Substitutions in a nanobody against a PRC-barrel protein

The target is a PRC-barrel domain-containing protein from Bradyrhizobium: MMVKATTGPHQLIASDHVVGMAVRRPNGAVLGHIEWLMIDKASGKVLNAVLSVGGFLGSRTNLIPLPWGRLRYNPKHDSYELDIEDDELRRAPSFRADEDFDWSDRTQEAALHRFHGVAPYWEGA

The starting nanobody, numbered sequentially along its chain: QVQLQESGGGLVQAGGSLRLSCTTSGLDFSDFALSWFRQAPGEEREFVGAILSEVSYSDYADSVKGRFTISRDNAKNTFYLQMNSLKTEDTAVYYCAAKDLAKRGSRKPNEYWGQGTQVTVSS

Predicted complex (target, then binder):
């Protein structure tokens, strides 16, 4: 018997349910979905999510890396919330789907954390 | 019944401008992706540009970036393609399209197309 991913208020969520899950503003407007997760190899903690915006009707996908701390799970909609204004979203560090984000470049990661107001995970140890 | 209707096409001199409109009586464009395509005779349909209706996102084909702009009128259920600095290569039938992002996994139609409007750019 296979156990499916848990939804609703249960504390755990399967990673394959998180990938593809909608990301919304608190007012419910759909921003996009979670494309993949960045997991710390040593601790197993999810440190970043990559938000996918676009990719509809011929458009290119814009990928927005987010520190995990920017996202809040909403059990009422079984979705994640991101409280981000349009100007902020436009300025967020991002890349096109046909580009690579250099995760080994701590300068880019620091800019990501600075923009989102989330303390870098490597500095609190 | 939902239908998209383009208007504003016509003949224009190179270097000129046109604004195309796409409207509907049957949709509220909330949570939609809104897009323009074009097709020249004997060629495949080509992506021109897209926006999201409720989120700041845009994408344009490299051939039109900086010259074409898509915008939306929130009050009129209408979106536009503003075409500036037109070139003879922009001659095509232009189609609008809209996709309902809120109907994820639905069996109902979520993608709508107009019938096209001719744009002709003369040298």

All structures and outcomes here are computed predictions rather than measurements, and real binding may differ.

The starting nanobody is our first working design, and its Lys99, in CDR3, rests against target Leu57. Is Lys99→Glu predicted to improve binding or spoil it?

Result: It seems to do neither, so Lys99 stays. Glu99 touches target Phe56 and Leu57 and hydrogen bonds to the Leu57 backbone. Reversing the charge matters little, perhaps because both neighbours are uncharged.

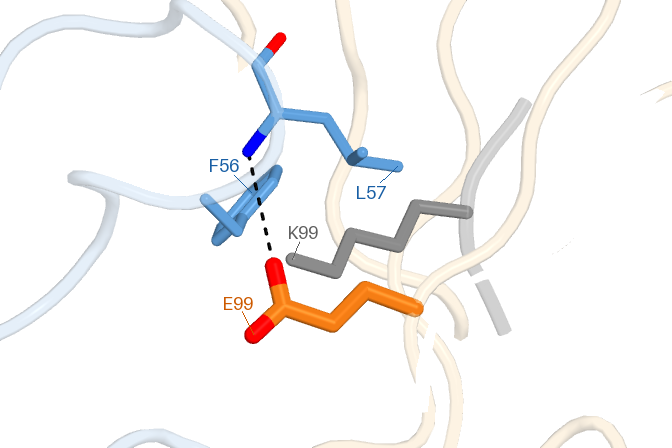
Lys99→Glu beside target Phe56 and Leu57, with the old side chain gray, the new one orange and target residues blue. Here and below, any dashes link polar atoms that lie close in one sampled model; a bond that most other predictions lack is treated as absent in the text.

Binder Ala50, in CDR2, only grazes target Ser59, while Lys99 lies on target Leu57. Do Ala50→Gln and Lys99→Leu leave predicted binding intact?

Result: No, they impair it. The variant has no reliable pose to inspect. Glutamine may crowd position 50, or leucine may suit position 99 poorly.

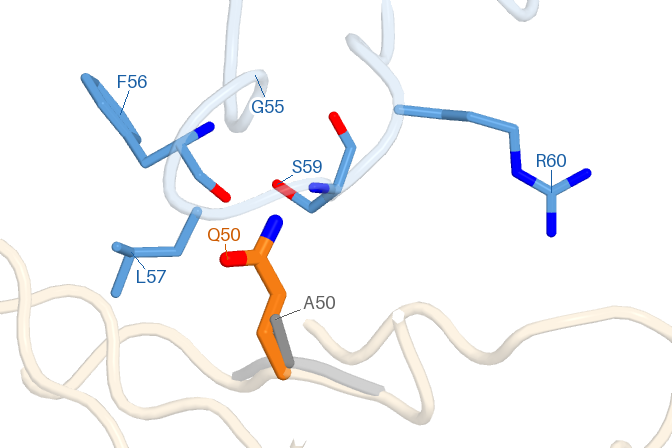
Ala50→Gln, laid onto the working design's pose, near target Phe56, Leu57 and Ser59.

In CDR1, binder Ala33 sits against target Phe56. Would the Ala33→Met variant be expected to bind more weakly or more strongly?

Result: Much more weakly, most likely, with no convincing pose. Methionine ordinarily packs well against aromatic rings, so the trouble is probably a lack of room.

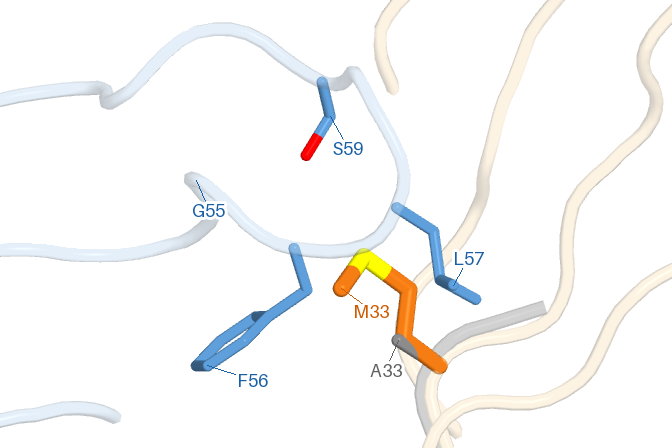
Ala33→Met, laid onto the working design's pose, near target Gly55, Phe56 and Leu57.

Binder Lys99 and Leu101, both in CDR3, touch target Leu57 and Phe56 respectively. Is a variant with Lys99→Arg and Leu101→Ser predicted to bind less well?

Result: Yes, less well, and its placement is uncertain. Serine would give up a hydrophobic contact and arginine adds bulk, so either could be responsible.

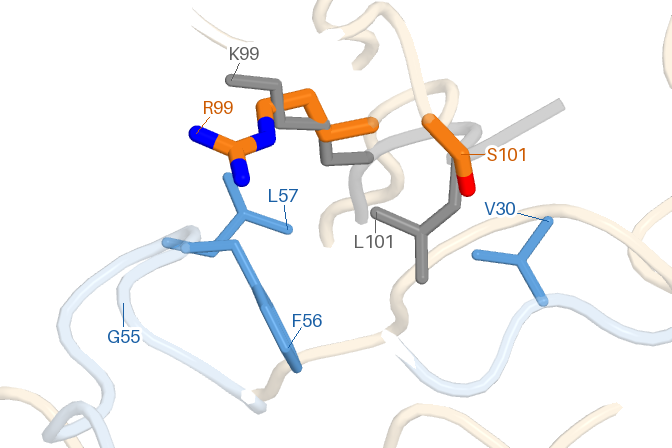
Lys99→Arg and Leu101→Ser near target Val30, Phe56 and Leu57.

Binder Leu34, in CDR1, has no consistent target contact, while Leu52, in CDR2, leans on target Phe56. Suppose Leu34→Phe and Leu52→Ile were present. Would the modelled binder be poorer?

Result: No, better, and this becomes the working design. Ile52 keeps the Phe56 contact, and Phe34 just brushes that residue. Elsewhere, binder Ser30 forms a backbone hydrogen bond with target Val30, binder Val55 meets target Arg25, and binder Arg104 meets target Gly20. The pair may subtly reseat the loops.

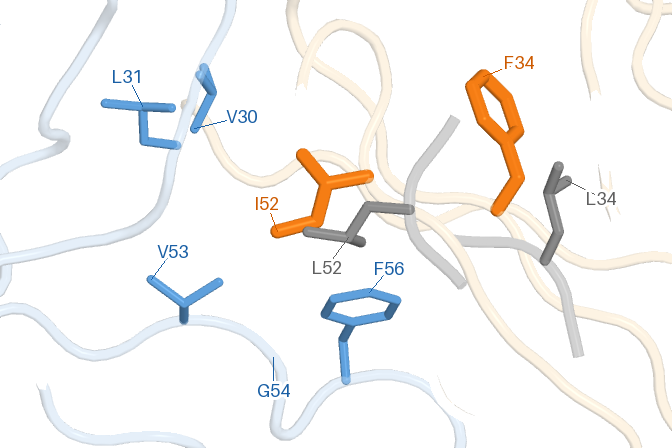
Leu52→Ile and Leu34→Phe near target Leu31, Val53 and Phe56.

Binder Ala50 now lies against target Phe56. Arg104, in CDR3, hydrogen bonds to the backbone of target Asp16, His17 and Val19 and touches His17 and Gly20. What is the expected outcome of Ala50→Glu with Arg104→Thr?

Result: Probably greatly diminished binding, with no dependable pose. Threonine is likely too short to replace arginine's bonds, and glutamate would put a charge beside a hydrophobic ring. Both could contribute.

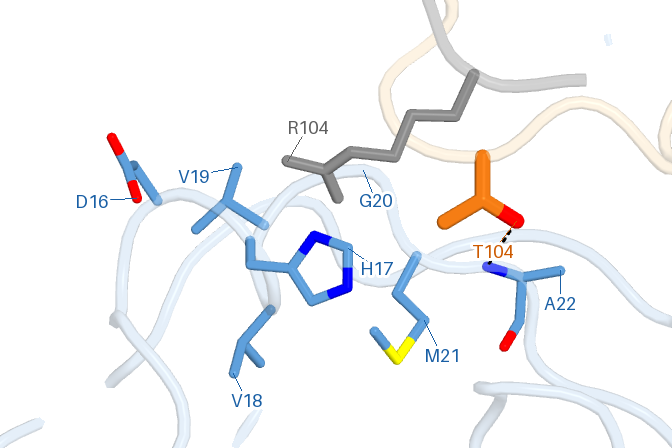
Arg104→Thr near target Asp16, His17, Val19 and Gly20.

Binder Phe34 lightly touches target Phe56, and Lys99 now contacts both Phe56 and Leu57. Would Phe34→Asn with Lys99→Arg tend to help or harm predicted binding?

Result: They harm it badly, and no clear pose emerges. Position 34 usually faces a nanobody's core, where asparagine could unsettle the fold. Arg99 has also now appeared in two weaker variants.

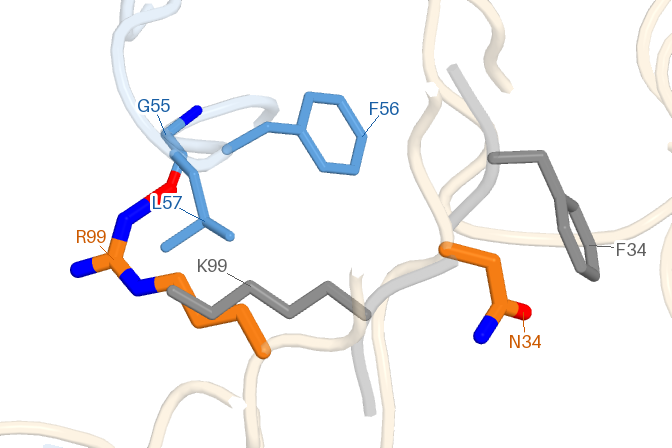
Lys99→Arg and Phe34→Asn near target Gly55, Phe56 and Leu57.

Binder Ala33 touches target Phe56, and Lys99 touches Phe56 and Leu57. Does modelled binding hold up under Ala33→Gly and Lys99→Gln?

Result: Yes, and it improves, so both enter the working design. Gly33 only skims the two target residues, while Gln99 contacts both and hydrogen bonds to the Leu57 backbone. Binder Glu54 and Ser56 gain backbone bonds to target Arg25 and Asp86, though contacts with target Val30 are lost. Glu99 also bonded to Leu57 without benefit, so glutamine's neutrality or the room left by glycine may matter.

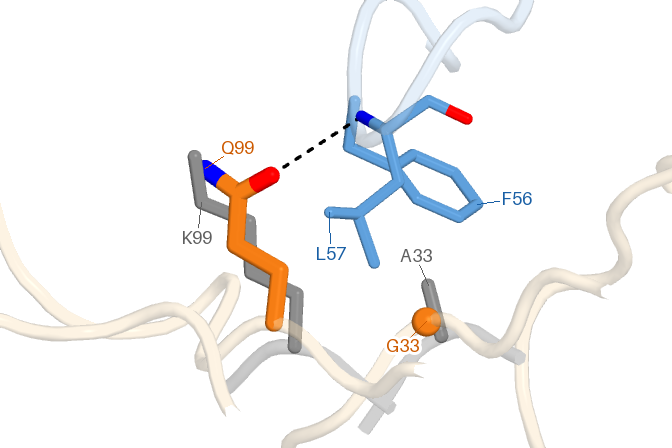
Lys99→Gln and Ala33→Gly beside target Phe56 and Leu57.

Binder Phe34 still makes only glancing contact with target Phe56. Would Phe34→Val make predicted binding weaker or stronger?

Result: Probably neither, and Phe34 stays. Valine is just as marginal a contact, although binder Ser30 and Leu101 regain target Val30. The ring seems dispensable, which hints that Ile52 mattered more in the earlier pair.

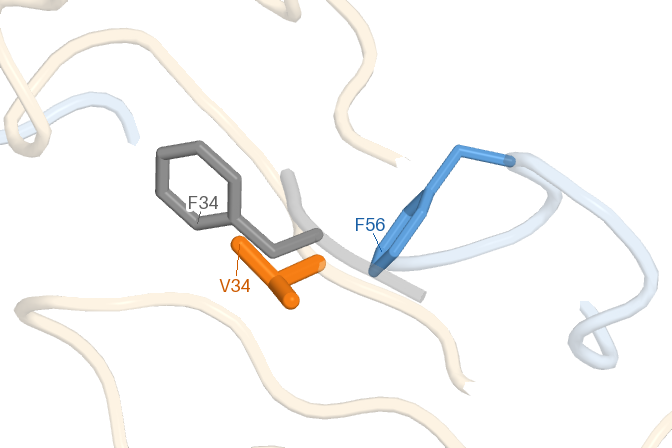
Phe34→Val near target Phe56.

Binder Gly33 skims target Phe56 and Leu57, and Ala50 rests on Phe56. Is a variant with Gly33→Arg and Ala50→Asn expected to bind less well?

Result: Yes, far less well, and it cannot be placed with confidence. Both substitutions put larger, polar groups beside Phe56, where space is probably scarce.

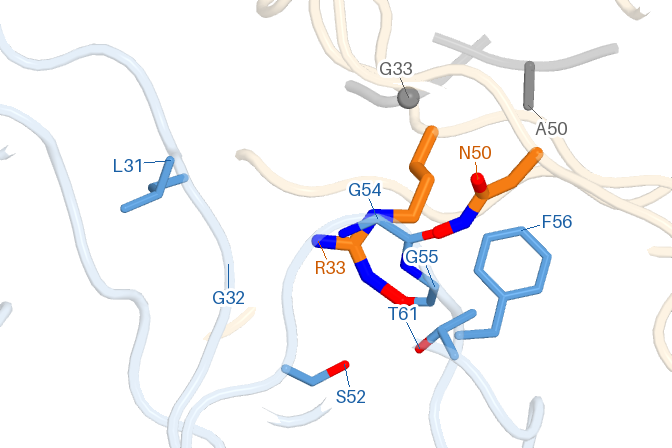
Gly33→Arg and Ala50→Asn near target Leu31, Gly54, Gly55 and Phe56.

Binder Ser30, in CDR1, scarcely reaches target Val30. Suppose it carried Ser30→Leu. Would the nanobody be a poorer binder in the prediction?

Result: No, a better one, and Leu30 joins the working design. It lies across target Gly28 and Ala29, with a backbone hydrogen bond to Val30. CDR2 shifts too: Ile52 gains target Leu31 and Val53, and Ser53 bonds to target Asp86, while Glu54, Val55 and Ser56 each lose a contact. The Val30 bond also appeared in variants that gained nothing, so leucine's nonpolar cover of the target loop is the likelier explanation.

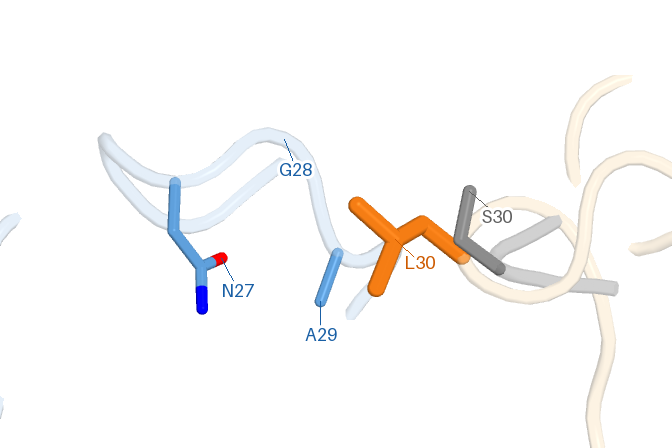
Ser30→Leu beside target Asn27, Gly28 and Ala29.

In CDR2, binder Glu54 hardly meets target Asp86, while Ser56 touches it and hydrogen bonds to it. What outcome is expected from Glu54→Ser with Ser56→Gly?

Result: Probably unchanged binding, so neither is kept. Ser54 bonds to target Arg25 and Asp86, but Gly56 retains only faint contacts and binder Ser53 loses its Asp86 bond. The loop appears to trade one set of polar contacts for another.

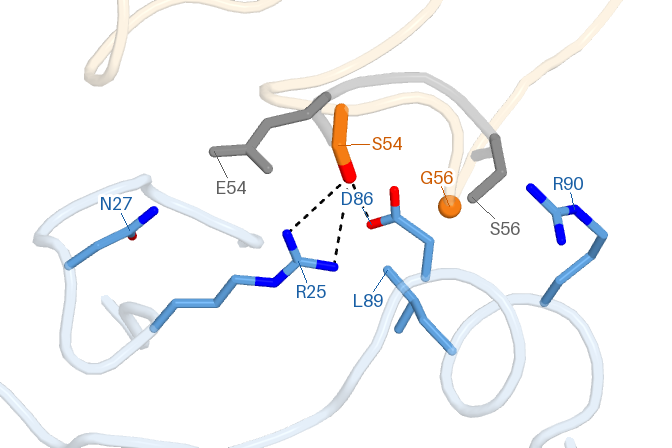
Ser56→Gly and Glu54→Ser near target Arg25, Asp86, Leu89 and Arg90.

Binder Asp59, in CDR2, touches target Ser59 and holds Arg60 through a salt bridge and a bond to its backbone. Binder Gln99 bonds to the target Leu57 backbone. Are Asp59→Tyr and Gln99→Leu predicted to improve binding or spoil it?

Result: They spoil it severely. Tyr59 bonds to target Asn62 and the Val53 backbone but lets go of Arg60. Leu99 still touches target Phe56 and Leu57, without the hydrogen bond, and binder Arg104 loses its bonds to target His17 and Val19. These polar losses plausibly outweigh the new contacts, though neither substitution is isolated.

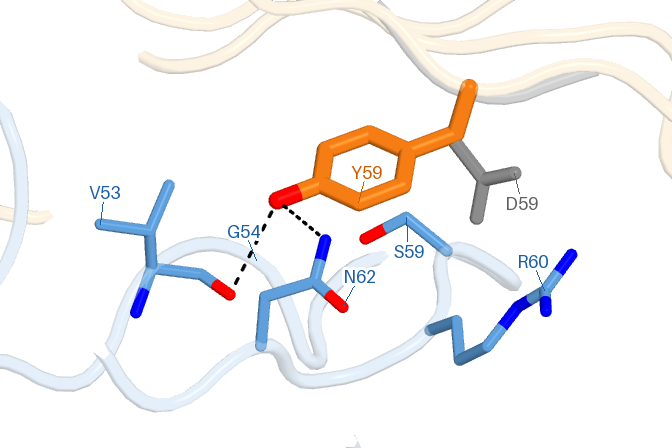
Asp59→Tyr near target Val53, Ser59, Arg60 and Asn62.

Binder Tyr57, in CDR2, lies against target Val53, Asn62 and Leu89, and hydrogen bonds to Asn62. Does Tyr57→Leu leave predicted binding intact?

Result: Yes, essentially untouched, and Tyr57 stays. Leucine keeps only the contact with target Leu89, suggesting that tyrosine's other contacts add little.

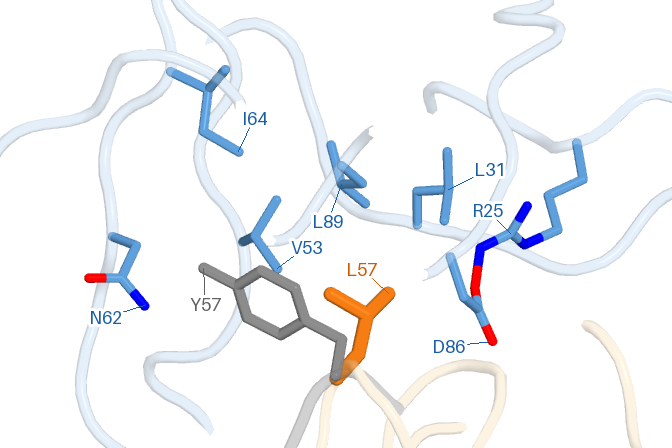
Tyr57→Leu near target Val53, Asn62 and Leu89.

Binder Leu30 covers target Gly28 and Ala29, while Ile51, in CDR2, just grazes target Phe56. Would Leu30→Tyr with Ile51→Val be expected to weaken or strengthen binding?

Result: Probably neither, and the working design stands. Tyr30 keeps leucine's contacts and adds target Asn27, and Val51 remains peripheral. Binder Ile52 loses target Leu31 and Val53 while binder Glu54 and Val55 gain contacts, so the changes may cancel.

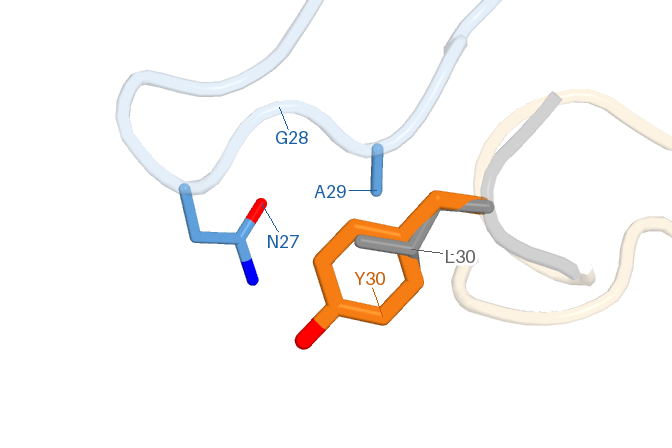
Leu30→Tyr beside target Asn27, Gly28 and Ala29.

Binder Gly33 sits at the edge of contact with target Phe56 and Leu57. Is the variant with Gly33→Arg alone predicted to bind less well?

Result: Yes, much less well, with no trustworthy pose. Arginine is damaging even without Asn50. Since methionine also did badly here, size is the simplest explanation.

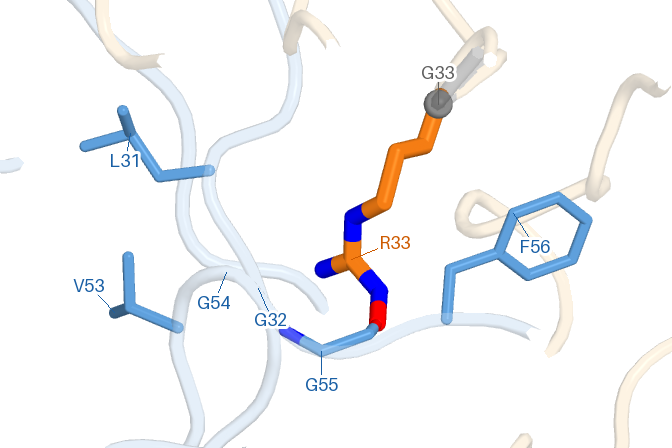
Gly33→Arg near target Leu31, Val53, Gly55 and Phe56.

Binder Ser56 bonds to target Asp86, and Arg104 to the backbone of target Asp16, His17 and Val19. Suppose Ser56→Thr and Arg104→Lys were present. Would modelled binding be poorer?

Result: No, about as good, and neither is adopted. Thr56 keeps the Asp86 bond, adds one to target Arg25 and touches target Leu89. Lys104 loses His17 but still bonds to Asp16 and Val19. Each seems to preserve the essential chemistry: a hydroxyl, and a long, positive side chain.

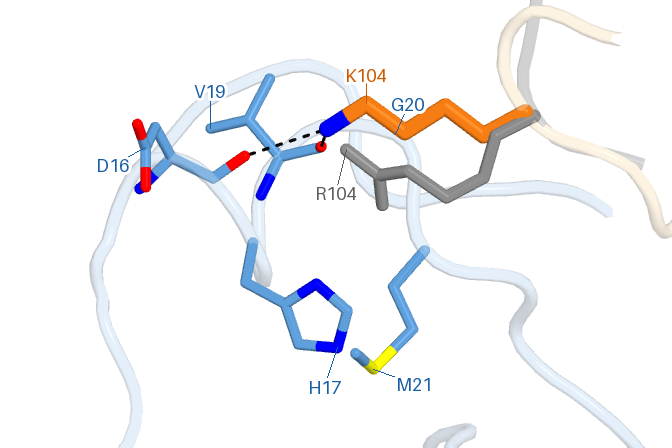
Arg104→Lys near target Asp16, His17, Val19 and Gly20.

Binder Leu30 rests on target Gly28 and Ala29, and Tyr57 on target Val53, Asn62 and Leu89. What is the expected outcome of Leu30→Phe with Tyr57→Asn?

Result: Probably unchanged binding, so neither is kept. Phe30 reproduces leucine's contacts, while Asn57 touches Leu89 and bonds through its backbone to target Asp86. Both positions appear to allow some choice.

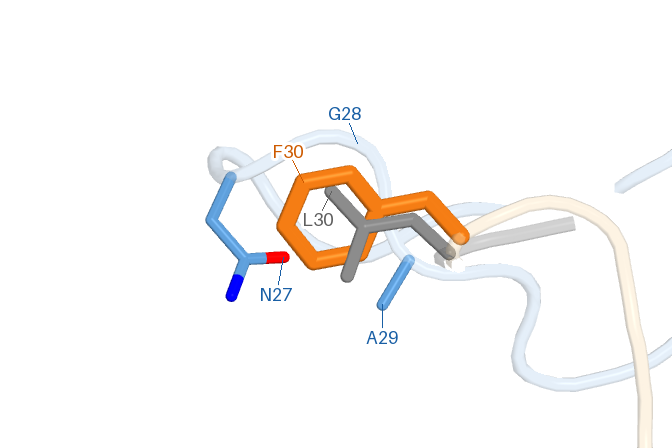
Leu30→Phe beside target Asn27, Gly28 and Ala29.

The best design overall carries Ser30→Leu, Ala33→Gly, Leu34→Phe, Leu52→Ile and Lys99→Gln. It is predicted to bind far better than the starting nanobody, with moderate confidence in the modelled interface.

Its sequence: QVQLQESGGGLVQAGGSLRLSCTTSGLDFLDFGFSWFRQAPGEEREFVGAIISEVSYSDYADSVKGRFTISRDNAKNTFYLQMNSLKTEDTAVYYCAAQDLAKRGSRKPNEYWGQGTQVTVSS

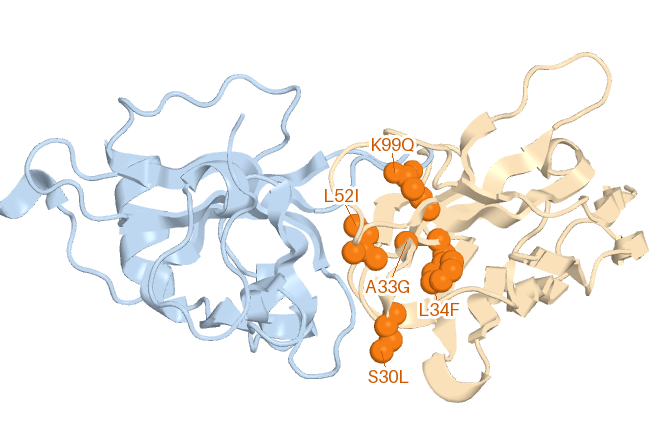
The whole final complex, with the target pale blue, the binder pale orange and side chains that differ from the start as orange spheres.

So what does this target want? The predictions favor a close fit around its Phe56 and Leu57. Binder Ala50, Ile52, Gln99 and Leu101 meet Phe56, while Ser35, Phe37, Phe47, Ala97, Gln99, Glu111 and Trp113 surround Leu57. Of the Leu57 group, only position 99 is varied here. It does best as glutamine, which can bond to the target backbone, though that gain comes together with Gly33.

Around this centre, the predictions favor a sizeable hydrophobic residue at binder position 30, over target Gly28 and Ala29. They also support keeping Asp59 opposite target Arg60, and arginine or lysine at 104 to reach the backbone of target Asp16 and Val19. Binder positions 54, 56 and 57 look tolerant, and position 34 accepts several hydrophobic residues.

The clearest thing to avoid is bulk at binder position 33, where glycine or alanine fits. Larger polar residues at 50, arginine or leucine at 99, asparagine at 34, tyrosine at 59, serine at 101 and threonine at 104 also accompany weaker predicted binding, but only in paired substitutions, so each is a less certain warning.